The target is a DUF2493 domain-containing protein from Pseudomonadota.

Target sequence: MQRRDDAPAPIAPLLPTEAQQRAARLAGGHVVIVTGGRDYQDRERVFAALDKAHARKRITLLVHGCCLDKKTGEMIGADRWAHEWAEARGVKPEPHPANWELWGKSAGPMRNSQMARAGAHGCIAFPGGSGTANMIRNAEHHNIPVWRPFG

Starting nanobody, numbered sequentially along the chain: QVQLQESGGGLVQPGGSLRLSCAASGFITINPIMGWFRQAPGKEREFVAASDSTGTVTNYADSVKGRFTISTDNAKNTVYLQMNSLNSGDTAVYYCAAKETIFLPRGGVKQILYWGQGTQVTVSS

The predicted pose of the binder on its target:
Amino acid sequence: MQRRDDAPAPIAPLLPTEAQQRAARLAGGHVVIVTGGRDYQDRERVFAALDKAHARKRITLLVHGCCLDKKTGEMIGADRWAHEWAEARGVKPEPHPANWELWGKSAGPMRNSQMARAGAHGCIAFPGGSGTANMIRNAEHHNIPVWRPFG
Amino acid sequence: QVQLQESGGGLVQPGGSLRLSCAASGFITINPIMGWFRQAPGKEREFVAASDSTGTVTNYADSVKGRFTISTDNAKNTVYLQMNSLNSGDTAVYYCAAKETIFLPRGGVKQILYWGQGTQVTVSS
Repeated sequence: MQRRDDAPAPIAPLLPTEAQQRAARLAGGHVVIVTGGRDYQDRERVFAALDKAHARKRITLLVHGCCLDKKTGEMIGADRWAHEWAEARGVKPEPHPANWELWGKSAGPMRNSQMARAGAHGCIAFPGGSGTANMIRNAEHHNIPVWRPFG
Repeated sequence: QVQLQESGGGLVQPGGSLRLSCAASGFITINPIMGWFRQAPGKEREFVAASDSTGTVTNYADSVKGRFTISTDNAKNTVYLQMNSLNSGDTAVYYCAAKETIFLPRGGVKQILYWGQGTQVTVSS
């Protein structure tokens, strides 16, 4: 006989559970995470890789870390090109900016952990540094297949 | 919905230790980032420490590195701040913060930042 799950005056009904959110997200289409360097400049390669993936299985949600340039506040690197691709192809983008002002220098890794835990069907990784390596490790930890089209 | 309840503050002598706790109640749905901030009289609130839900990724202000340790107890939805080798510069109200991230079924993100009421830490000789 298991414990009854009957807390008095439950709070939870106003928001979906983490498991419900993940299940709905994965059942609702094809969710792909993009990662890559803040200095990755090859827009054409990003578009070509995403077009190839999209043609094989239509991407319905394009997730990325929304890397911002500190000086201009503009999106940069592989995240920028993936976001532009999503807009150009009518795919919903889902940017995840790290909150550096609130959490400091670990905000990026913390955001990457949240992205992977939320669930995705795949991760496409473009060349990058330690932040990209961190996102790849998080994806692999959560059994999200990683494709590296350019190594 | 989500409430943060700090405890563990008080009066301590220089060189002493305190352990702050922050219990989350309500529903935090995705891997929240939790942390501690402090505000001394006449100063702006400043970052102290933060941790992801697993305790694997942490960050500390330079002024507390080596003396303070953030940790988590996922079973109790609680984050702790162990404060050692306290000095007068650590006197402040300490606030717990948590950022809940909700991934919507059709895509999109809702982010909500919660603050606790604060707990006073006083280091006096």

All structures and outcomes here are computed predictions, and none has been checked by experiment.

## Variant 1: CDR1 and CDR3

For binding to the target, mutating glycine 35 to proline, threonine 101 to aspartate and glycine 108 to glutamine is predicted to be detrimental. In the starting design, the backbone of Gly108 hydrogen-bonds to target Glu94, while Gly35 and Thr101 only graze target Trp103 and Gln114. The variant cannot be placed reliably on the target, so its contacts offer no explanation. The starting design remains the incumbent.

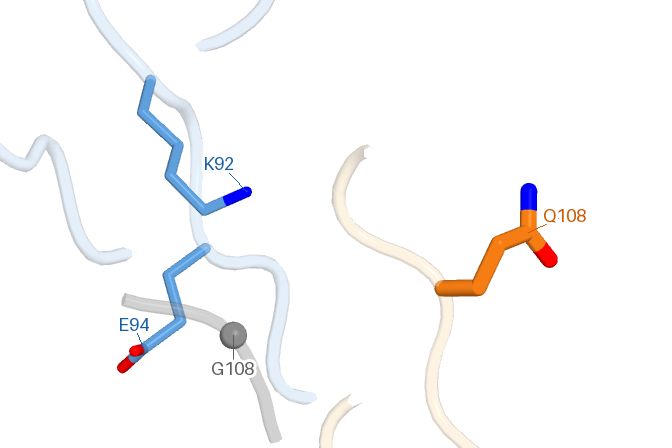
Glycine 108 to glutamine, laid onto the starting pose near target Lys92 and Glu94, with the old side chain gray, the new one orange and target residues blue. Each close-up shows one of several predicted models, with close polar atoms joined by dashes; the text goes by what most predictions agree on, which may be fewer bonds.

## Variant 2: CDR1 and CDR3

For the variant with isoleucine 30 to serine, asparagine 31 to leucine and lysine 99 to glutamate, the predicted strength of binding grows greatly. Binder Lys99 hardly reached target Asn99 and Trp103, whereas Glu99 hydrogen-bonds to both and packs against the tryptophan. A carboxylate can accept hydrogen bonds from these amide and indole groups, which lysine cannot.

Leu31 keeps the backbone hydrogen bond to target Gln114 and shifts its packing from Gln114 and Arg117 to Arg117 and Ala118. Ser30 gives up the isoleucine's packing on target Glu18 and Gln21. The gain cannot be assigned to any one mutation, and all three pass into the new incumbent.

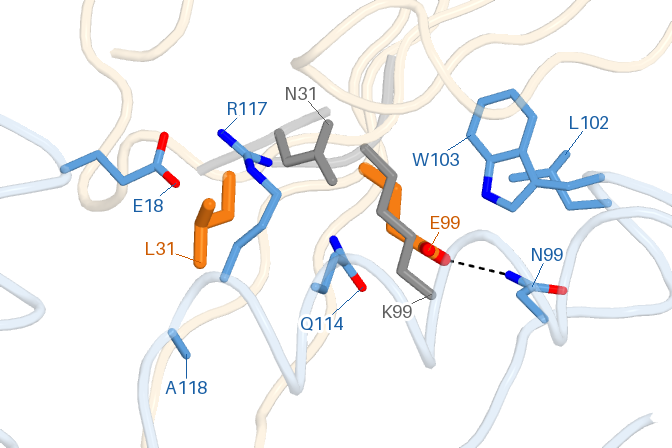
Asparagine 31 to leucine and lysine 99 to glutamate, with target Asn99, Trp103, Gln114, Arg117 and Ala118.

## Variant 3: CDR2 and framework

Mutating methionine 34 to glutamate, asparagine 59 to leucine and alanine 97 to isoleucine makes predicted binding much weaker. Leu59 still rests on target Ser106 but cannot replace the asparagine's hydrogen bond to the backbone of target Trp103. Binder Thr58 also loses its backbone bond to Ser106. Ile97 adds packing on target Leu102 and Trp103, and Glu34 makes no stable contact. The lost bonds may outweigh the added packing, or the glutamate may disturb the nanobody's core. The incumbent stays.

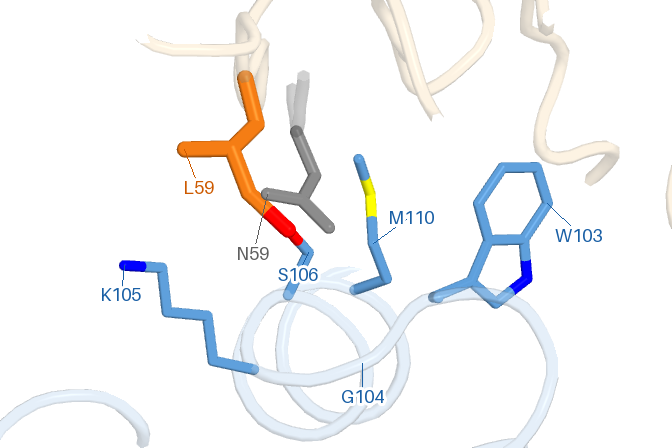
Asparagine 59 to leucine, with target Trp103, Lys105 and Ser106.

## Variant 4: all three CDRs

Changing isoleucine 33 to leucine, threonine 58 to arginine and phenylalanine 103 to leucine is expected to be detrimental to binding. Leu33 keeps the same target partners, Trp103, Met110 and Gln114. Arg58 loses the backbone bond to target Ser106, and its neighbor Asn59 loses the bond to target Trp103. Binder Leu103 retains target Glu94 but not the phenylalanine's packing on His96 and Ala118. Either CDR2 or CDR3 could account for the decline, and none of these mutations is kept.

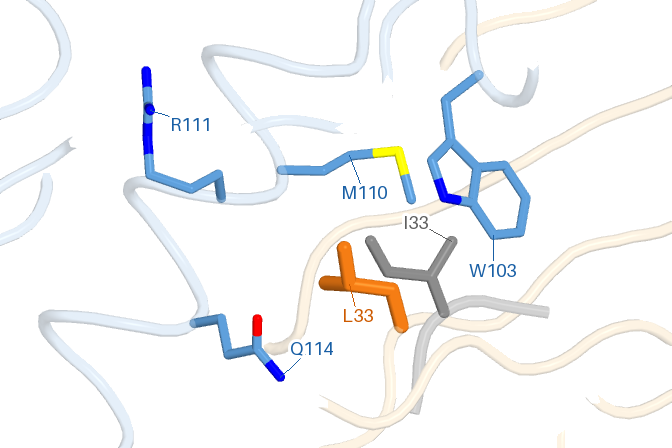
Isoleucine 33 to leucine, with target Trp103, Met110 and Gln114.

## Variant 5: CDR1

For the threonine 29 to methionine variant, the predicted strength of binding persists. The threonine's hydrogen bond to target Gln21 gives way to packing against the same residue, apparently an even trade. The incumbent keeps Thr29.

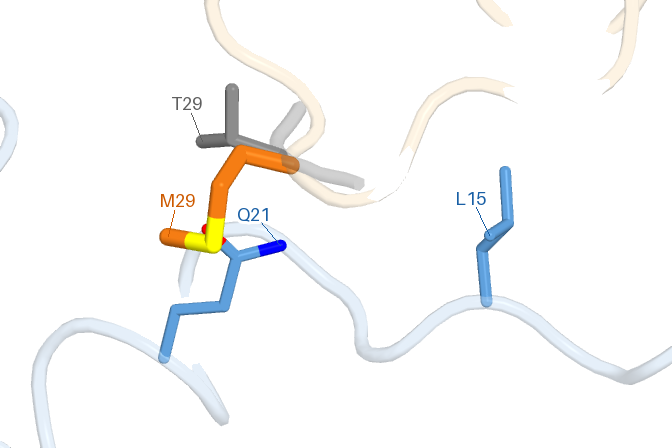
Threonine 29 to methionine, with target Leu15 and Gln21.

## Variant 6: CDR3

Mutating glutamate 99 to histidine makes modelled binding weaker. Histidine packs on target Asn99 and Trp103 and still hydrogen-bonds to the tryptophan, but the bond to Asn99 is gone. This suggests that accepting bonds from both residues is worth more than the ring's extra packing. Binder Glu99 stays.

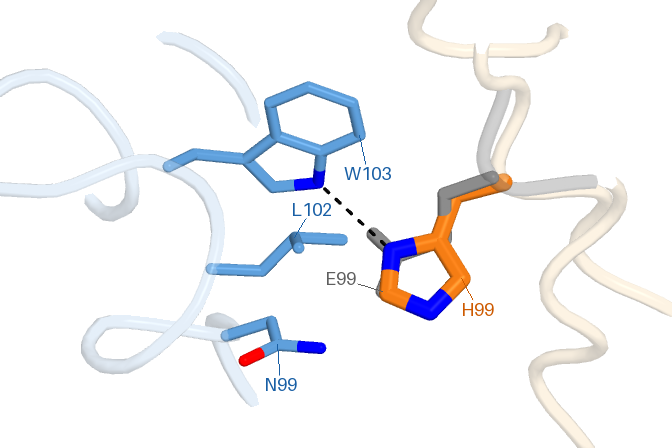
Glutamate 99 to histidine, with target Asn99, Leu102 and Trp103.

## Variant 7: CDR1

For binding to the target, proline 32 to tyrosine is predicted to be beneficial. Both residues merely brush target Gln114, so direct contact does not explain the gain. Elsewhere, binder Ser30 gains hydrogen bonds to target Glu18 and, through its backbone, Arg117, and binder Val109 packs on target Glu94. Binder contacts with target Gln114, Ser113 and Lys92 are lost in exchange. Replacing the rigid proline may let CDR1 settle differently. Tyr32 joins the incumbent.

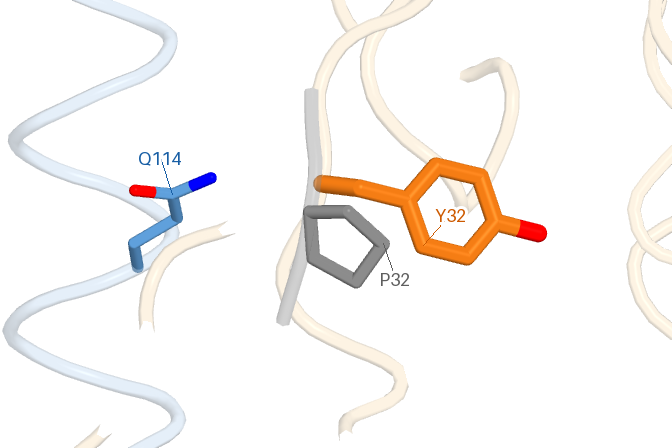
Proline 32 to tyrosine, with target Gln114.

## Variant 8: CDR2

For the valine 57 to isoleucine variant, the computed strength of binding grows. Both side chains pack on Pro109 and Met110 of a target helix. Isoleucine keeps valine's branched shape and adds one carbon, which probably covers this nonpolar patch more fully. Ile57 is carried forward.

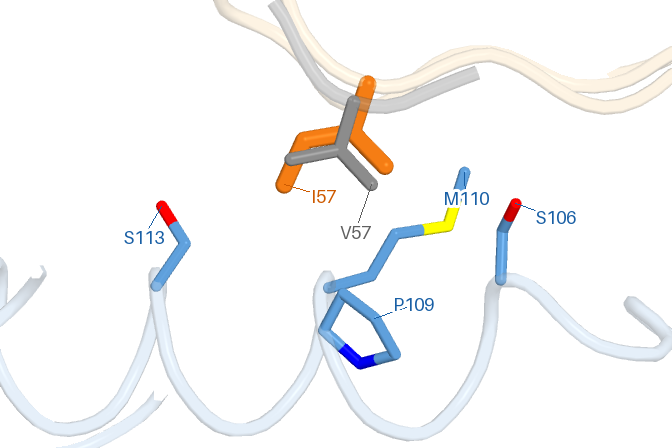
Valine 57 to isoleucine, with target Pro109 and Met110.

## Variant 9: CDR2 and CDR3

Mutating isoleucine 57 to leucine, threonine 58 to tryptophan and valine 109 to alanine leaves predicted binding about the same. Leu57 holds target Met110 but loses Pro109, while binder Asp52 gains packing on Met110. Trp58 preserves the backbone bond to target Ser106, and binder Ala109 still packs on target Glu94 and His96. Other CDR3 contacts with Glu94, His96 and Pro97 disappear, so the level outcome may hide offsetting effects. The incumbent is unchanged.

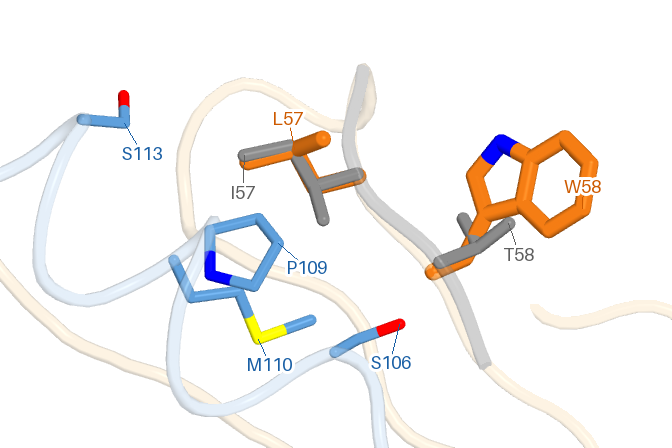
Isoleucine 57 to leucine and threonine 58 to tryptophan, with target Ser106, Pro109 and Met110.

## Variant 10: all three CDRs

Changing threonine 29 to aspartate, isoleucine 57 to methionine and glycine 107 to tryptophan is predicted to be highly detrimental to binding. Met57 packs on target Pro109 but no longer on Met110. Trp107 finds no lasting contact where glycine skirted target Leu61, Lys92 and Glu94. Asp29 drifts from target Gln21 toward Thr17 and Glu18, and binder Ser30 loses both its hydrogen bonds. Charge repulsion from Glu18 may contribute, though the three effects cannot be separated here. The incumbent stands.

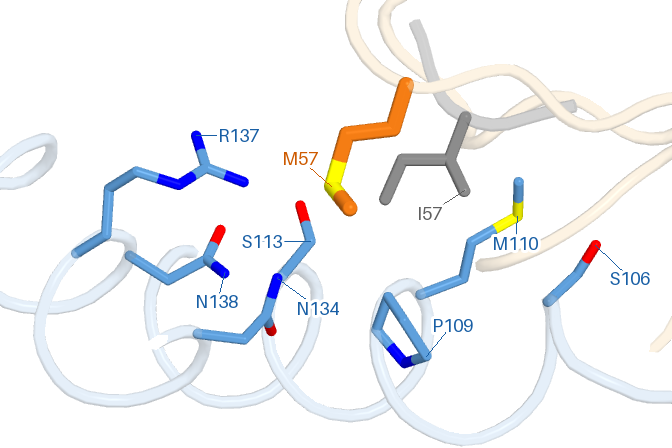
Isoleucine 57 to methionine, with target Ser106, Pro109, Met110 and Ser113.

## Variant 11: framework and CDR3

For the variant with methionine 34 to phenylalanine, arginine 106 to serine and glycine 108 to lysine, the expected strength of binding shrinks. Positions 34 and 106 remain at the fringe of target Trp103 and Lys92, respectively. Lys108 loses the glycine's backbone bond to target Glu94 and forms no salt bridge in its place. The loop may need glycine's flexibility, although this mutation is not tested alone. Nothing is carried forward.

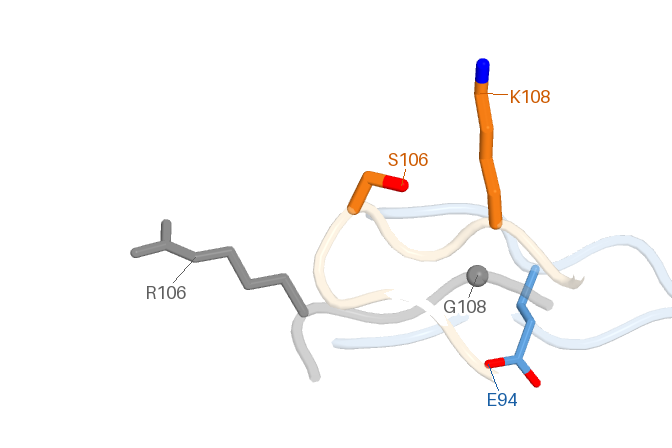
Glycine 108 to lysine and arginine 106 to serine, with target Glu94.

## Variant 12: CDR2

Mutating isoleucine 57 to threonine makes predicted binding weaker. Threonine keeps contact with target Met110 but loses Pro109. It is also branched, but it is shorter and carries a hydroxyl, which likely suits this hydrophobic patch poorly. Ile57 is retained.

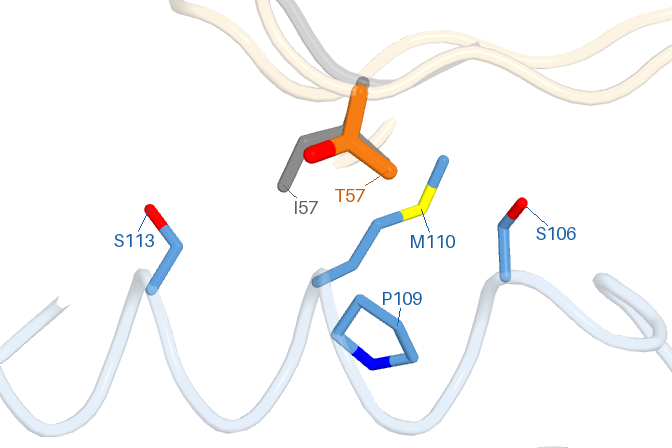
Isoleucine 57 to threonine, with target Pro109 and Met110.

## Variant 13: CDR1

For binding to the target, isoleucine 33 to methionine is computed to be strongly detrimental. Methionine packs on the same target residues, Trp103 and Met110, but three other contacts vanish: binder Leu31 with target Gln114, binder Thr58 with target Ser106, and binder Gln111 with target Pro97. The longer side chain may shift how the whole nanobody sits. The incumbent keeps Ile33.

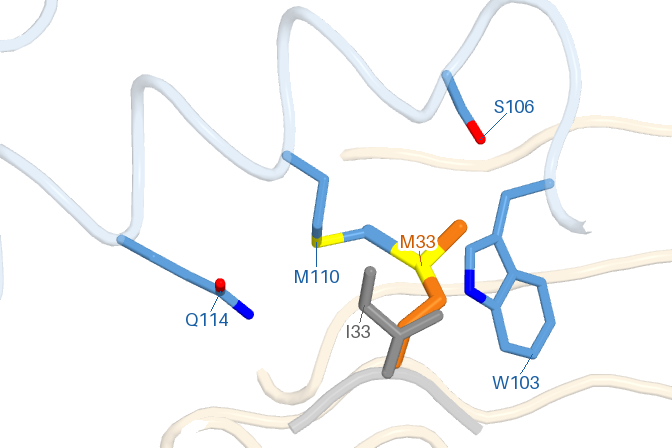
Isoleucine 33 to methionine, with target Trp103, Ser106, Met110 and Gln114.

## Variant 14: CDR1

For the tyrosine 32 to phenylalanine variant, the modelled strength of binding holds steady. Either ring only grazes target Gln114, so the hydroxyl appears dispensable. This fits the idea that the earlier gain came from loop shape. Tyr32 stays.

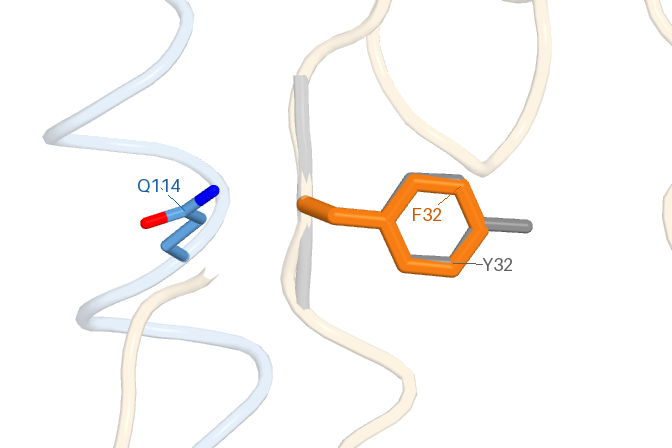
Tyrosine 32 to phenylalanine, with target Gln114.

## Variant 15: CDR1

Mutating isoleucine 33 to proline makes expected binding weaker. Proline also packs on target Trp103 and Met110, and the binder gains hydrogen bonds to target Ser113 and Lys92. However, binder Ser30 and Gly108 lose their backbone bonds to target Arg117 and Glu94, and binder Phe103 leaves target Ala118. As with methionine, the side chain's shape seems to govern contacts well beyond its own. Ile33 remains.

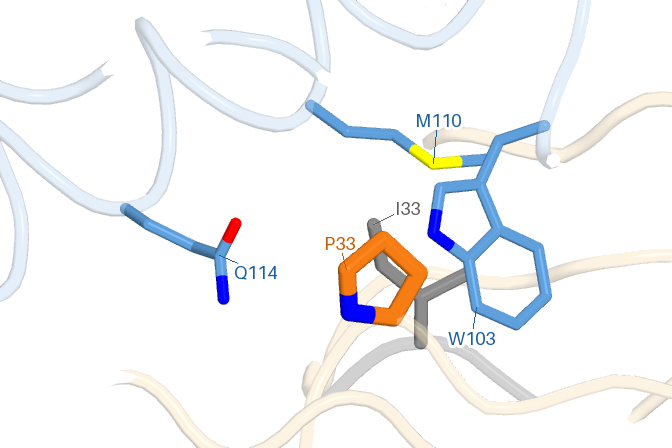
Isoleucine 33 to proline, with target Trp103, Met110 and Gln114.

## Variant 16: CDR1 and CDR3

Changing leucine 31 to isoleucine, phenylalanine 103 to leucine and glycine 107 to aspartate is predicted to be very detrimental to binding. Ile31 keeps target Gln114 but loses Arg117. Binder Leu103 scarcely reaches target Arg25, His96 and Ala118, all of which the larger ring packed against. Asp107 only skims target Lys92, and adjacent Gly108 loses its bond to target Glu94. Any of these losses could contribute, and the incumbent stays.

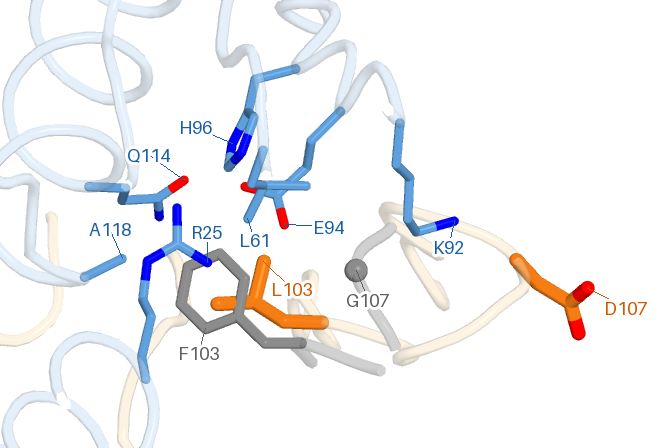
Phenylalanine 103 to leucine and glycine 107 to aspartate, with target Arg25, Lys92, Glu94, His96 and Ala118.

## Variant 17: CDR1

For the threonine 29 to aspartate variant, the predicted strength of binding shrinks. Both residues make only glancing contact with target Gln21, so the contacts do not explain the drop. Since methionine was tolerated earlier, negative charge near target Glu18 is a plausible cause. This mutation may account for part of the decline in variant 10, and it is not kept.

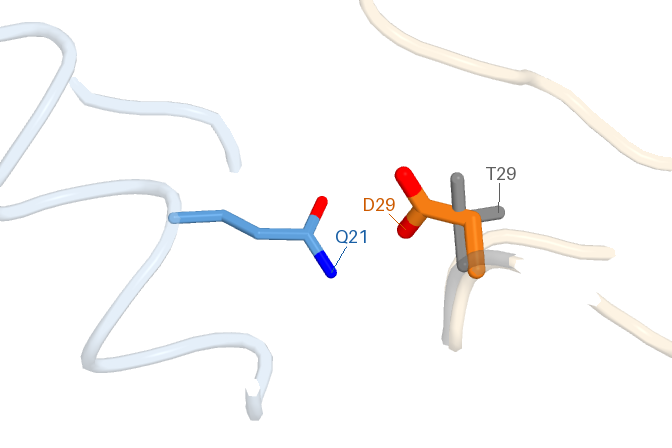
Threonine 29 to aspartate, with target Gln21.

## The final design

The best design is variant 8, which carries isoleucine 30 to serine, asparagine 31 to leucine, proline 32 to tyrosine, valine 57 to isoleucine and lysine 99 to glutamate. It is predicted to bind far better than the starting nanobody, and its interface is modelled with confidence.

Final sequence: QVQLQESGGGLVQPGGSLRLSCAASGFITSLYIMGWFRQAPGKEREFVAASDSTGTITNYADSVKGRFTISTDNAKNTVYLQMNSLNSGDTAVYYCAAEETIFLPRGGVKQILYWGQGTQVTVSS

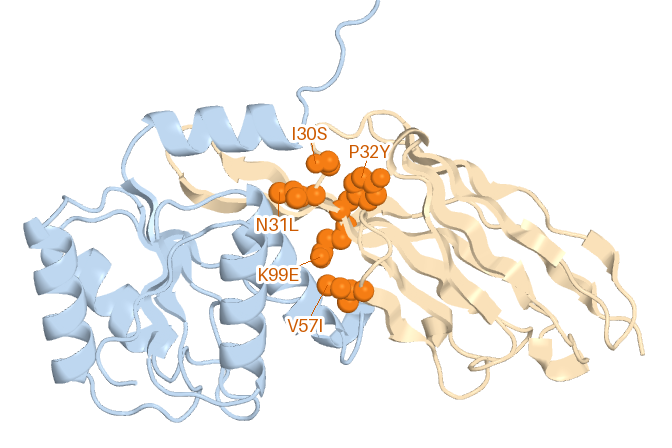
The final complex, with the target pale blue, the binder pale orange and the side chains that differ from the start as orange spheres.

## What the target wants

The predictions favor a hydrophobic cradle for target Leu102 and Trp103, formed by binder Phe37, Phe47, Ala50, Leu113 and Trp115. At its edge they favor hydrogen-bonding side chains: binder Glu99 for target Asn99 and Trp103, and binder Asn59 for the Trp103 backbone.

Along the adjoining target helix, isoleucine is favored at binder position 33, against Trp103 and Met110, and at position 57, against Pro109 and Met110. Binder Ser30, Leu31, Ser53 and Thr54 engage target Arg117, and either tyrosine or phenylalanine serves at position 32. In CDR3, the predictions lean toward phenylalanine at 103, against target Arg25, His96 and Ala118, and glycines at 107 and 108, near target Glu94, though this evidence comes only from combined mutations.

On the binder, the predictions argue against aspartate at 29, proline at 32 or 33, methionine at 33, threonine at 57 and histidine at 99. They also counsel caution with changes that cost the backbone bond between binder position 58 and target Ser106.